Designing a minibinder against ribosomal protein uS7

The target is small ribosomal subunit protein uS7 from Bacteroides fragilis.

Target sequence: MRKAKPKKRVILPDPVFNDQKVSKFVNHLMYDGKKNTSYEIFYAALETVKAKLPNEEKTALEIWKKALDNVTPQVEVKSRRVGGATFQVPTEIRPDRKESISMKNLILFARKRGGKSMADKLAAEIMDAFNEQGGAFKRKEDMHRMAEANRAFAHFRF

Starting binder: HSKEELEEKIEILKEFFKNLQEQLEIYKEIKEDLEELNEDDEENKEDLEQTSEQIESTKDILKQIKYRIKELEEEKEEIEEHHH

Backbone model:
Amino acid sequence: MRKAKPKKRVILPDPVFNDQKVSKFVNHLMYDGKKNTSYEIFYAALETVKAKLPNEEKTALEIWKKALDNVTPQVEVKSRRVGGATFQVPTEIRPDRKESISMKNLILFARKRGGKSMADKLAAEIMDAFNEQGGAFKRKEDMHRMAEANRAFAHFRF
Amino acid sequence: HSKEELEEKIEILKEFFKNLQEQLEIYKEIKEDLEELNEDDEENKEDLEQTSEQIESTKDILKQIKYRIKELEEEKEEIEEHHH
């Protein structure tokens, strides 16, 4: 049984872009509860993106939003039990869950990178995701490939 | 079933088995990644449970396919024995 979501606190927008999506991302970025440090990491990552892509018409904020969109999965596979048999069913992902997955994956794969600072690792993952590359993008592609494979093999009964 | 039909079905099932083994490894990686996230986050807890269910479901399907392949190979051997 799925419960209705508890009422959540209002998420205040960030102080630089006045954007709630930035605040949500920084909340996911927090490690050991250091919110101010996480804002500094995010803003420094955007400055690095801006410096490394000077010919790009999009702002660093727009690049980050596109990167998130590129790593957002649309479907996932869920198990379902019918008559004692287990089936795997491709299922569309709810919008609020899509956002959480994209943000968490971008951060996770940034952290997995080698490099000097979290800001530099995050900038690199953002730029890769913007270009449809990198670990977070590959994770999204893997999820979609698994969903397509389950759909393809569903027509073959064993 | 003819011998050729059995061989074709066995080949398709082996391909599916290999694909599911690859999916199982991806789910295990996803589970490990989720275990690094904040364990107090309810969404992370739900994702861990769902991924664990996917792992067990995939293992169950792999077992079913392996058993089915064995059945079909035995059926193919019976056809060969009747022919010779």

All structures and binding outcomes here are computed predictions, not measurements.

Problem: The starting binder is the first template, meaning the best design so far. How does it fare with Ile26Leu, Ile30Gln and Glu53Leu?

Solution: This mutant ranks lower and is dropped. Binder positions 26 and 30 keep their partners, and Leu53 now rests against the target's Ser79 and Thr86. However, the binder shifts, and its Gln23 loses a hydrogen bond to target Asn150. Such indirect losses may outweigh the new contact.

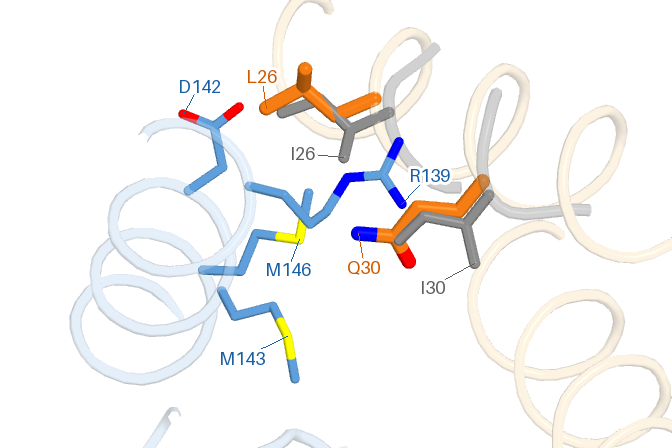
Ile26Leu and Ile30Gln near target Arg139, Asp142 and Met146, with old side chains gray, new ones orange and target residues blue. These views use one predicted model apiece and draw its polar contacts as dashes; a bond that most other predictions lack is treated as absent in the text.

Problem: What happens with Gln23Trp, Ile26Asn, Asp33Val and Gln50Arg?

Solution: Computed binding goes down sharply. The binder's Asp33 forms salt bridges with target Lys112 and Arg139, which valine cannot replace. Asn26 gives up isoleucine's packing against target Met146, and Arg50 brings a positive charge close to target Arg97. Any of these could contribute, despite Trp23's broad contact with a target helix.

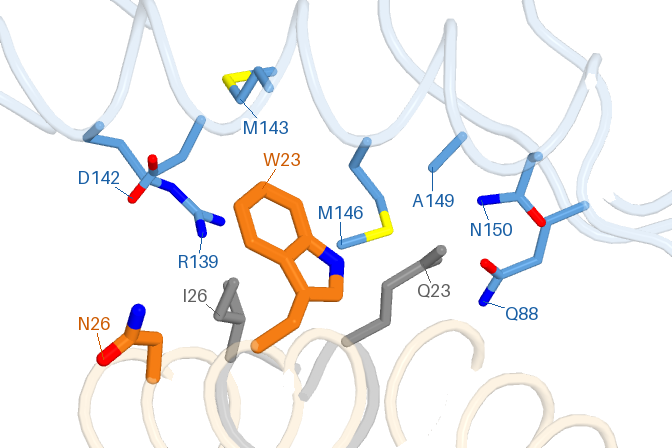
Gln23Trp and Ile26Asn beside target Arg139, Asp142, Met146 and Asn150.

Problem: How do Phe17Tyr, Tyr27Phe and Arg68Trp affect the ranking?

Solution: The mutant ranks slightly lower. Binder Phe27 adds contacts with target Val77 and Gln88, Trp68 stays on target Phe158, and position 17 has no lasting partner. The small cost may arise elsewhere, as the binder's Lys9 and Leu13 leave target Phe156 and Phe158, respectively.

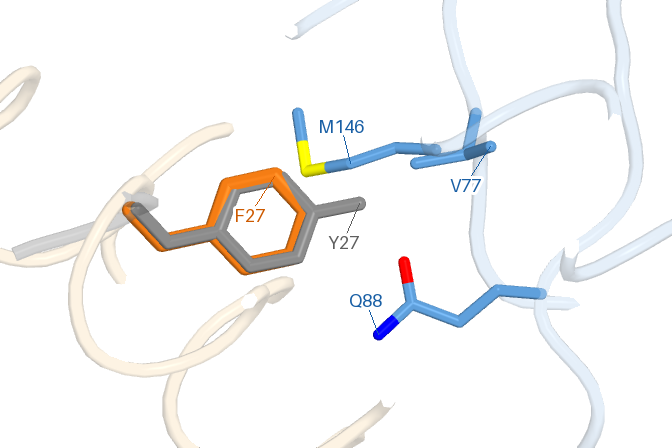
Tyr27Phe with target Val77, Gln88 and Met146.

Problem: What follows from Ile26His, Glu43Asn and Gln64Ile?

Solution: They are predicted to diminish binding greatly. Shorter and neutral, binder Asn43 loses glutamate's salt bridge to target Lys104 and hydrogen bond to Ser100. His26 keeps target Met146 but loses Asp142, and the binder moves. Ile64's new packing against target Phe158 appears to be poor compensation.

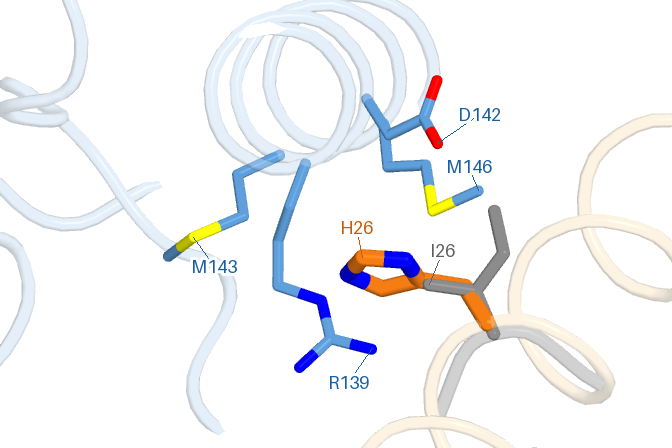
Ile26His near target Asp142 and Met146.

Problem: Where does a mutant with Phe16Tyr, Gln23Phe, Asp33Asn and Asp41Arg rank?

Solution: It ranks lower than the template. Binder Tyr16 hydrogen-bonds to target Asn150, and Phe23 lies across target Arg145, Met146 and Ala149. But replacing the two aspartates removes salt bridges to target Lys104, Lys112 and Arg139, and puts Arg41 near target Arg9. The poorer charge match is a likely cause.

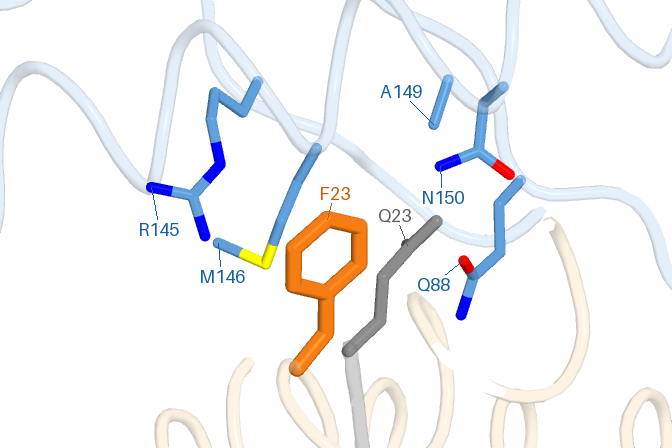
Gln23Phe with target Arg145, Met146, Ala149 and Asn150.

Problem: What do Ile30Trp, Leu37Asp and Gln54Phe do together?

Solution: Computed binding hardly changes, so the template stays. Binder Trp30 reaches beyond target Arg139 to Asp142, Met143 and Met146. Phe54 lies against the target's strands but gives up glutamine's hydrogen bonds to Ser79 there, while binder loop position 37 has no steady partner. Added packing may offset the lost bonds.

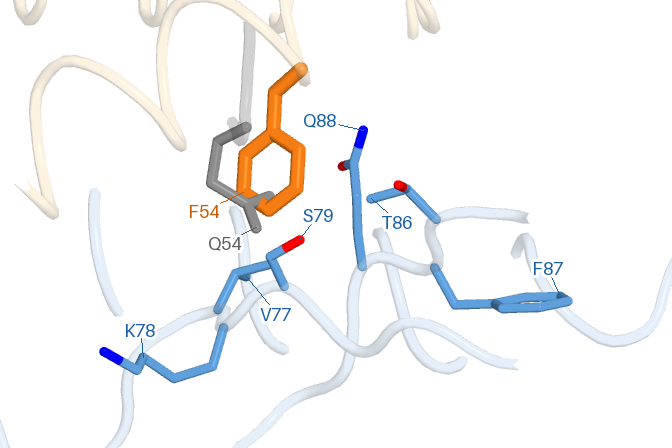
Gln54Phe beside target Val77, Ser79 and Gln88.

Problem: How does the template respond to Ile26Arg, Asp33Thr and Ser57Gln?

Solution: The mutant ranks far lower. It cannot be placed reliably on the target, so there are no new contacts to interpret. The replaced residues supply packing on target Met146, salt bridges to Lys112 and Arg139, and hydrogen bonds to Ser79 and Gln88. Disturbing all three areas may be too much.

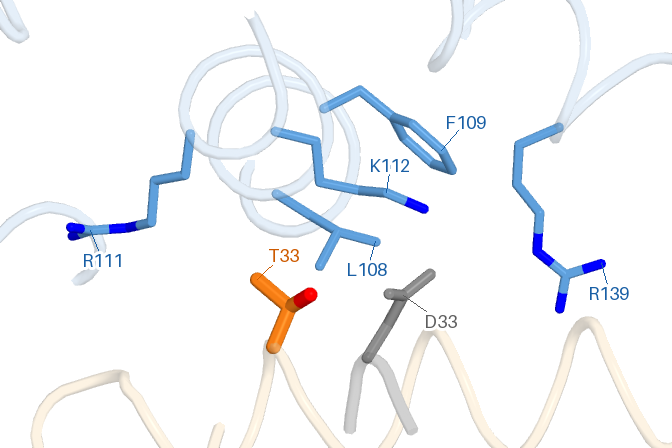
Asp33Thr with target Leu108, Lys112 and Arg139.

Problem: What is the effect of Ile26Val, Gln54Asn and Arg68Trp?

Solution: The ranking is about level, and nothing is carried forward. Binder Val26, branched and nonpolar like isoleucine, still meets target Asp142 and Met146. Asn54 packs less than glutamine but hydrogen-bonds to target Ser79 and the Val77 backbone. Trp68 exchanges target Phe158 for Phe153 and Arg157. These look like even trades.

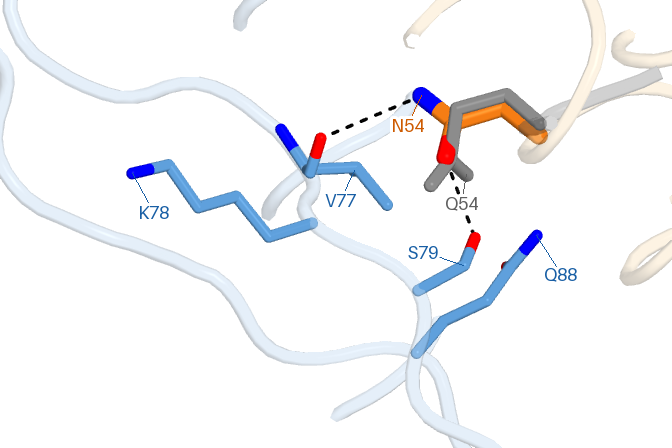
Gln54Asn near target Val77, Lys78 and Ser79.

Problem: How do Ile30Tyr, Gln54Thr and Ile65Trp fare?

Solution: Computed binding goes down. Binder Thr54 loses glutamine's contacts along target Val77, Lys78 and Ser79, making only a bond from its own backbone to target Gln88. Tyr30 gains no partner beyond target Arg139, though Trp65 adds target Phe153. Threonine may be too short to reach the Ser79 strand, but the mutant does not isolate it.

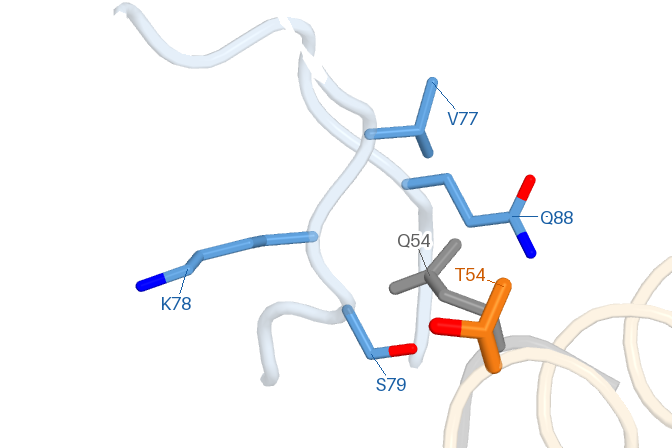
Gln54Thr with target Val77, Ser79 and Gln88.

Problem: What comes of Leu6Val, Gln23Phe, Gln54Asn and Arg68Met?

Solution: The set is predicted to boost binding, and this mutant becomes the template. Binder Phe23 trades a hydrogen bond to target Asn150 for wider packing over Arg145, Met146 and Ala149. Asn54 bonds to the backbone of target Val77 and Ser79, Met68 moves from target Phe158 to Phe156, and Val6 has no regular contact. Binder Glu22 also gains a salt bridge to target Arg145. Phe23 appears earlier in a lower-ranking mutant lacking Asp33 and Asp41, so keeping those binder acids may matter.

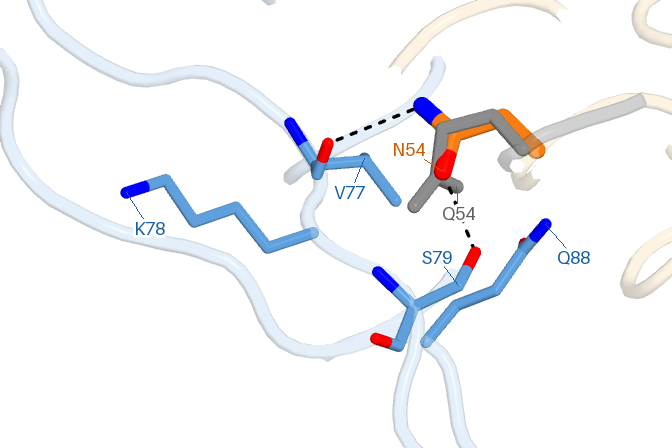
Gln54Asn beside target Val77, Lys78, Ser79 and Gln88.

Problem: On this template, what do Ile12Leu, Asp33Tyr and Gln50Asp do?

Solution: Computed binding goes down steeply. Binder Leu12 keeps target Phe156, and Asp50 leaves target Glu76 and Lys78 to pair with Arg2. Tyr33 spreads over target Lys104, Ile107, Leu108 and Arg111 but forfeits the salt bridges to Lys112 and Arg139. Extra surface seems unable to replace charge here.

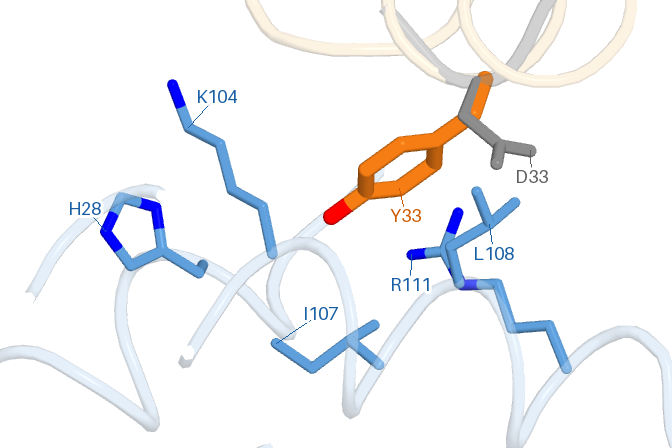
Asp33Tyr near target Lys104, Ile107, Leu108 and Arg111, with the old binder overlaid on the new pose.

Problem: How does a mutant with Lys9Leu, Ile30Glu and Met68Val compare?

Solution: It ranks lower. Binder Glu30 forms a salt bridge to target Arg139, but binder Asp33 loses its own, suggesting that the acids compete for one partner. Leu9 stays on target Phe156, while Val68 moves from that ring to target Phe158.

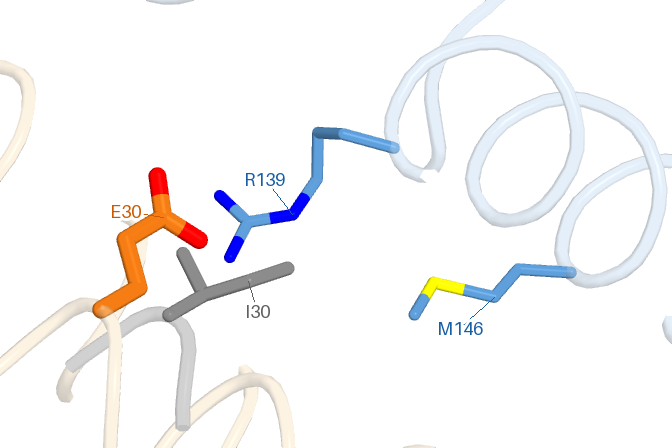
Ile30Glu with target Arg139 and Met146.

Problem: What about Ile26Val, Glu53Gln and Asn54Leu?

Solution: Predicted binding holds steady, and the template is retained. Binder Val26 keeps its partners, and position 53 still only grazes target Ser79. Leu54 replaces asparagine's side-chain hydrogen bonds with packing on target Val77, Lys78, Ser79 and Gln88. These strands seem to accept either kind of contact.

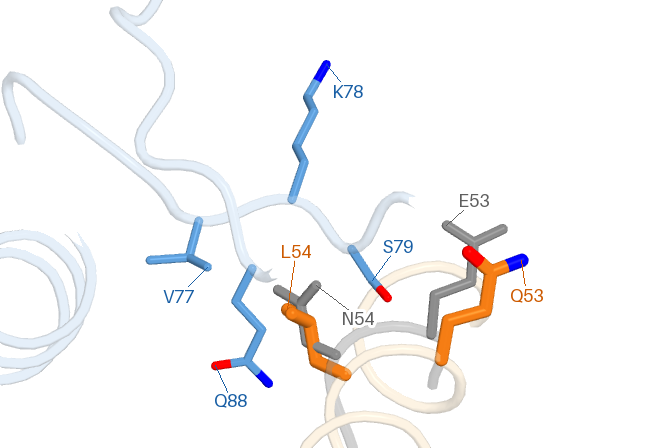
Asn54Leu and Glu53Gln beside target Val77, Lys78, Ser79 and Gln88.

Problem: Where do Ile12Trp, Ile26Tyr and Gln64Ser leave the design?

Solution: Together they are predicted to diminish binding. Binder Trp12 adds target Ala152 and Phe153, and Tyr26 hydrogen-bonds to target Lys138 and Asp142. Against that, Ser64 loses glutamine's bond to target Arg157, and binder Asp41 loses its salt bridge to target Lys104. These mixed contacts do not clearly explain the result.

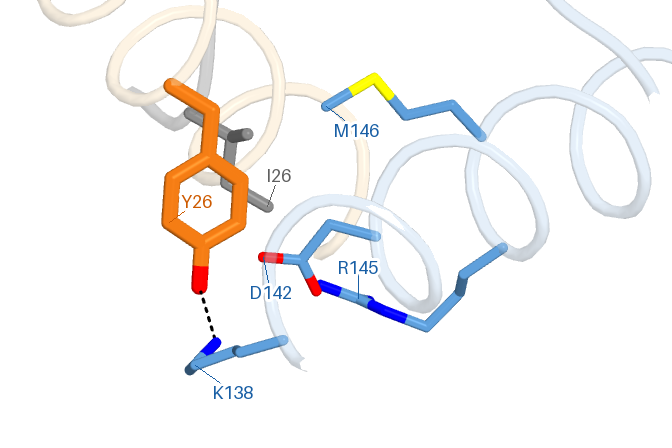
Ile26Tyr with target Lys138, Asp142 and Met146.

Problem: What happens with Leu20Phe, Ile30Met and Glu35Ile?

Solution: Computed binding goes up, and all three substitutions enter the template. Where binder Leu20 only brushes target Gln88, Phe20 reaches target Asn150 and Phe153. The binder's nearby Phe16 exchanges target Ala149 for Ala152 and Phe156. Met30 keeps target Arg139, and position 35 has no stable contact, so the larger aromatic cluster is a plausible explanation, although Phe20 is not tested alone.

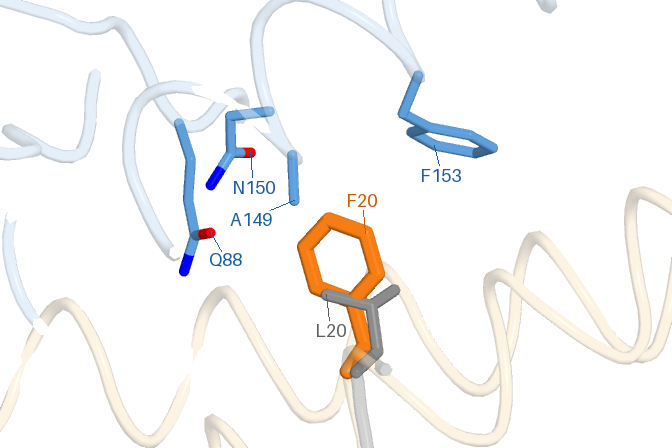
Leu20Phe near target Gln88, Asn150 and Phe153.

Problem: How do Phe20Thr, Phe23Gln, Tyr27Leu and Met30Ile change the ranking?

Solution: The mutant ranks lower. Binder Thr20 loses touch with the target, and Gln23 hydrogen-bonds to target Gln88 and Asn150 but no longer covers Arg145 and Ala149. Positions 27 and 30 keep their partners. This suggests that the target helix favors broad rings at binder positions 20 and 23 over smaller polar groups.

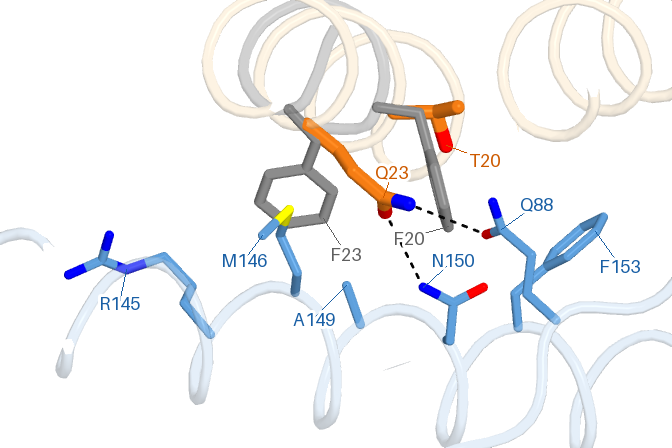
Phe23Gln and Phe20Thr with target Arg145, Met146, Ala149, Asn150 and Phe153.

Problem: What results from Asp33Glu, Gln50Glu, Gln64Lys and Glu73Lys?

Solution: The mutant roughly ties with the template and is set aside. Binder Glu33 preserves the salt bridges to target Lys112 and Arg139. Glu50 pairs with target Arg97 but sits near the like-charged Glu76, Lys64 loses the bond to target Arg157, and Lys73 finds no partner. Gains and losses probably cancel.

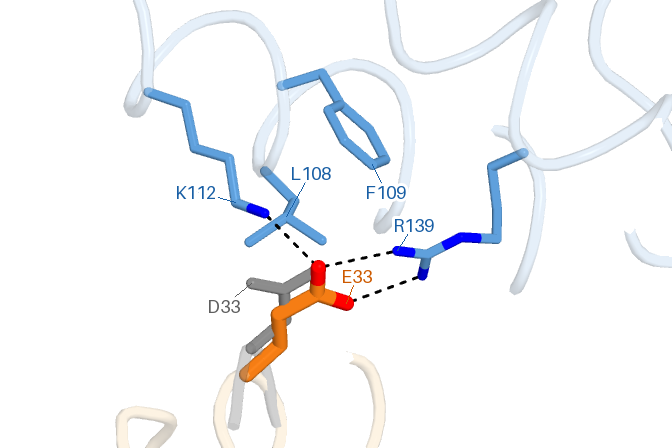
Asp33Glu beside target Leu108, Lys112 and Arg139.

Problem: How does the combination of Ile26Val, Tyr27Phe and Asp33Glu do?

Solution: Computed binding is essentially unchanged, and the template stands. Binder Val26 and Phe27 still touch target Met146, with Phe27 adding target Val77, and Glu33 again bridges target Lys112 and Arg139. Each substitution preserves the chemistry its position appears to need.

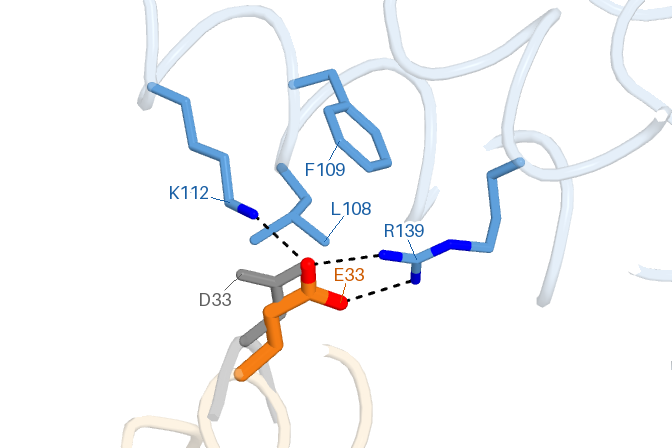
Asp33Glu with target Leu108, Phe109, Lys112 and Arg139.

Problem: What do Gln50Glu, Ser57Ala and Ile61Lys bring?

Solution: This mutant ranks slightly higher and becomes the template. Binder Glu50 leaves target Glu76 to lie against Lys78 and bond to the Ser79 backbone. Ala57 gives up serine's hydrogen bonds, but Lys61 makes new ones to target Gln88 and Asn150 while still touching Phe153. Lysine's long carbon chain and polar tip may suit this mixed surface, though the small gain belongs to the whole set.

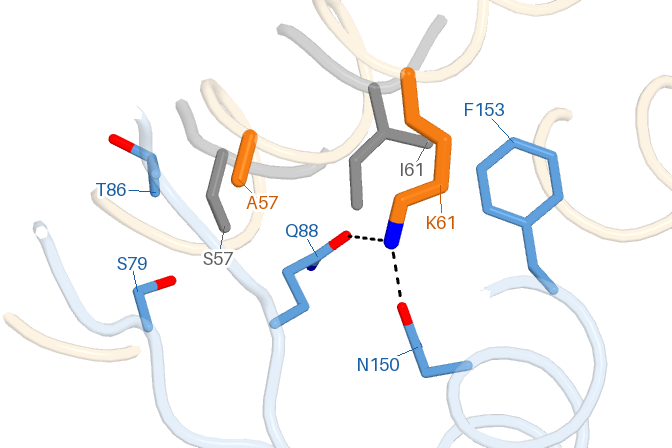
Ile61Lys and Ser57Ala near target Ser79, Gln88, Asn150 and Phe153.

That template is the best design overall, ranking far higher than the start, with a confidently predicted interface. It carries Leu6Val, Leu20Phe, Gln23Phe, Ile30Met, Glu35Ile, Gln50Glu, Gln54Asn, Ser57Ala, Ile61Lys and Arg68Met.

Final binder: HSKEEVEEKIEILKEFFKNFQEFLEIYKEMKEDLIELNEDDEENKEDLEETSENIEATKDKLKQIKYMIKELEEEKEEIEEHHH

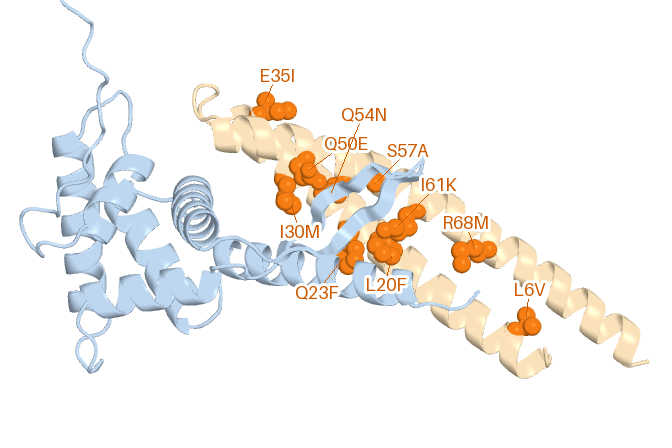
The final complex, with the target pale blue, the binder pale orange and side chains that differ from the start as orange spheres.

The predictions favor a largely nonpolar face on the binder's first helix. Phenylalanines at 16, 20 and 23 cover the target from Arg145 to Phe156, a compact isoleucine or valine at 26 and a ring at 27 meet target Met146, and Met30 rests on target Arg139. Binder Ile12 and Leu13, with Ile65, Met68 and Leu72 from the second helix, gather around target Phe153, Phe156 and Phe158.

They also favor acids facing the target's positive charges: aspartate or glutamate at binder position 33 for target Lys112 and Arg139, Glu22 for target Arg145, and Asp41, Glu43 and Asp47 for target Lys104 and Arg97. Along the target's strands, binder Glu50, Asn54, Thr58 and Lys61 supply hydrogen bonds, although nonpolar packing also seems acceptable at 54.

Because substitutions come in groups, the warnings are inferences. The clearest is to avoid removing the acid at binder position 33, since every mutant without it ranks lower. The predictions also discourage losing the acids at 41 and 43, putting polar or bulky side chains at 26, and adding a competing acid at 30.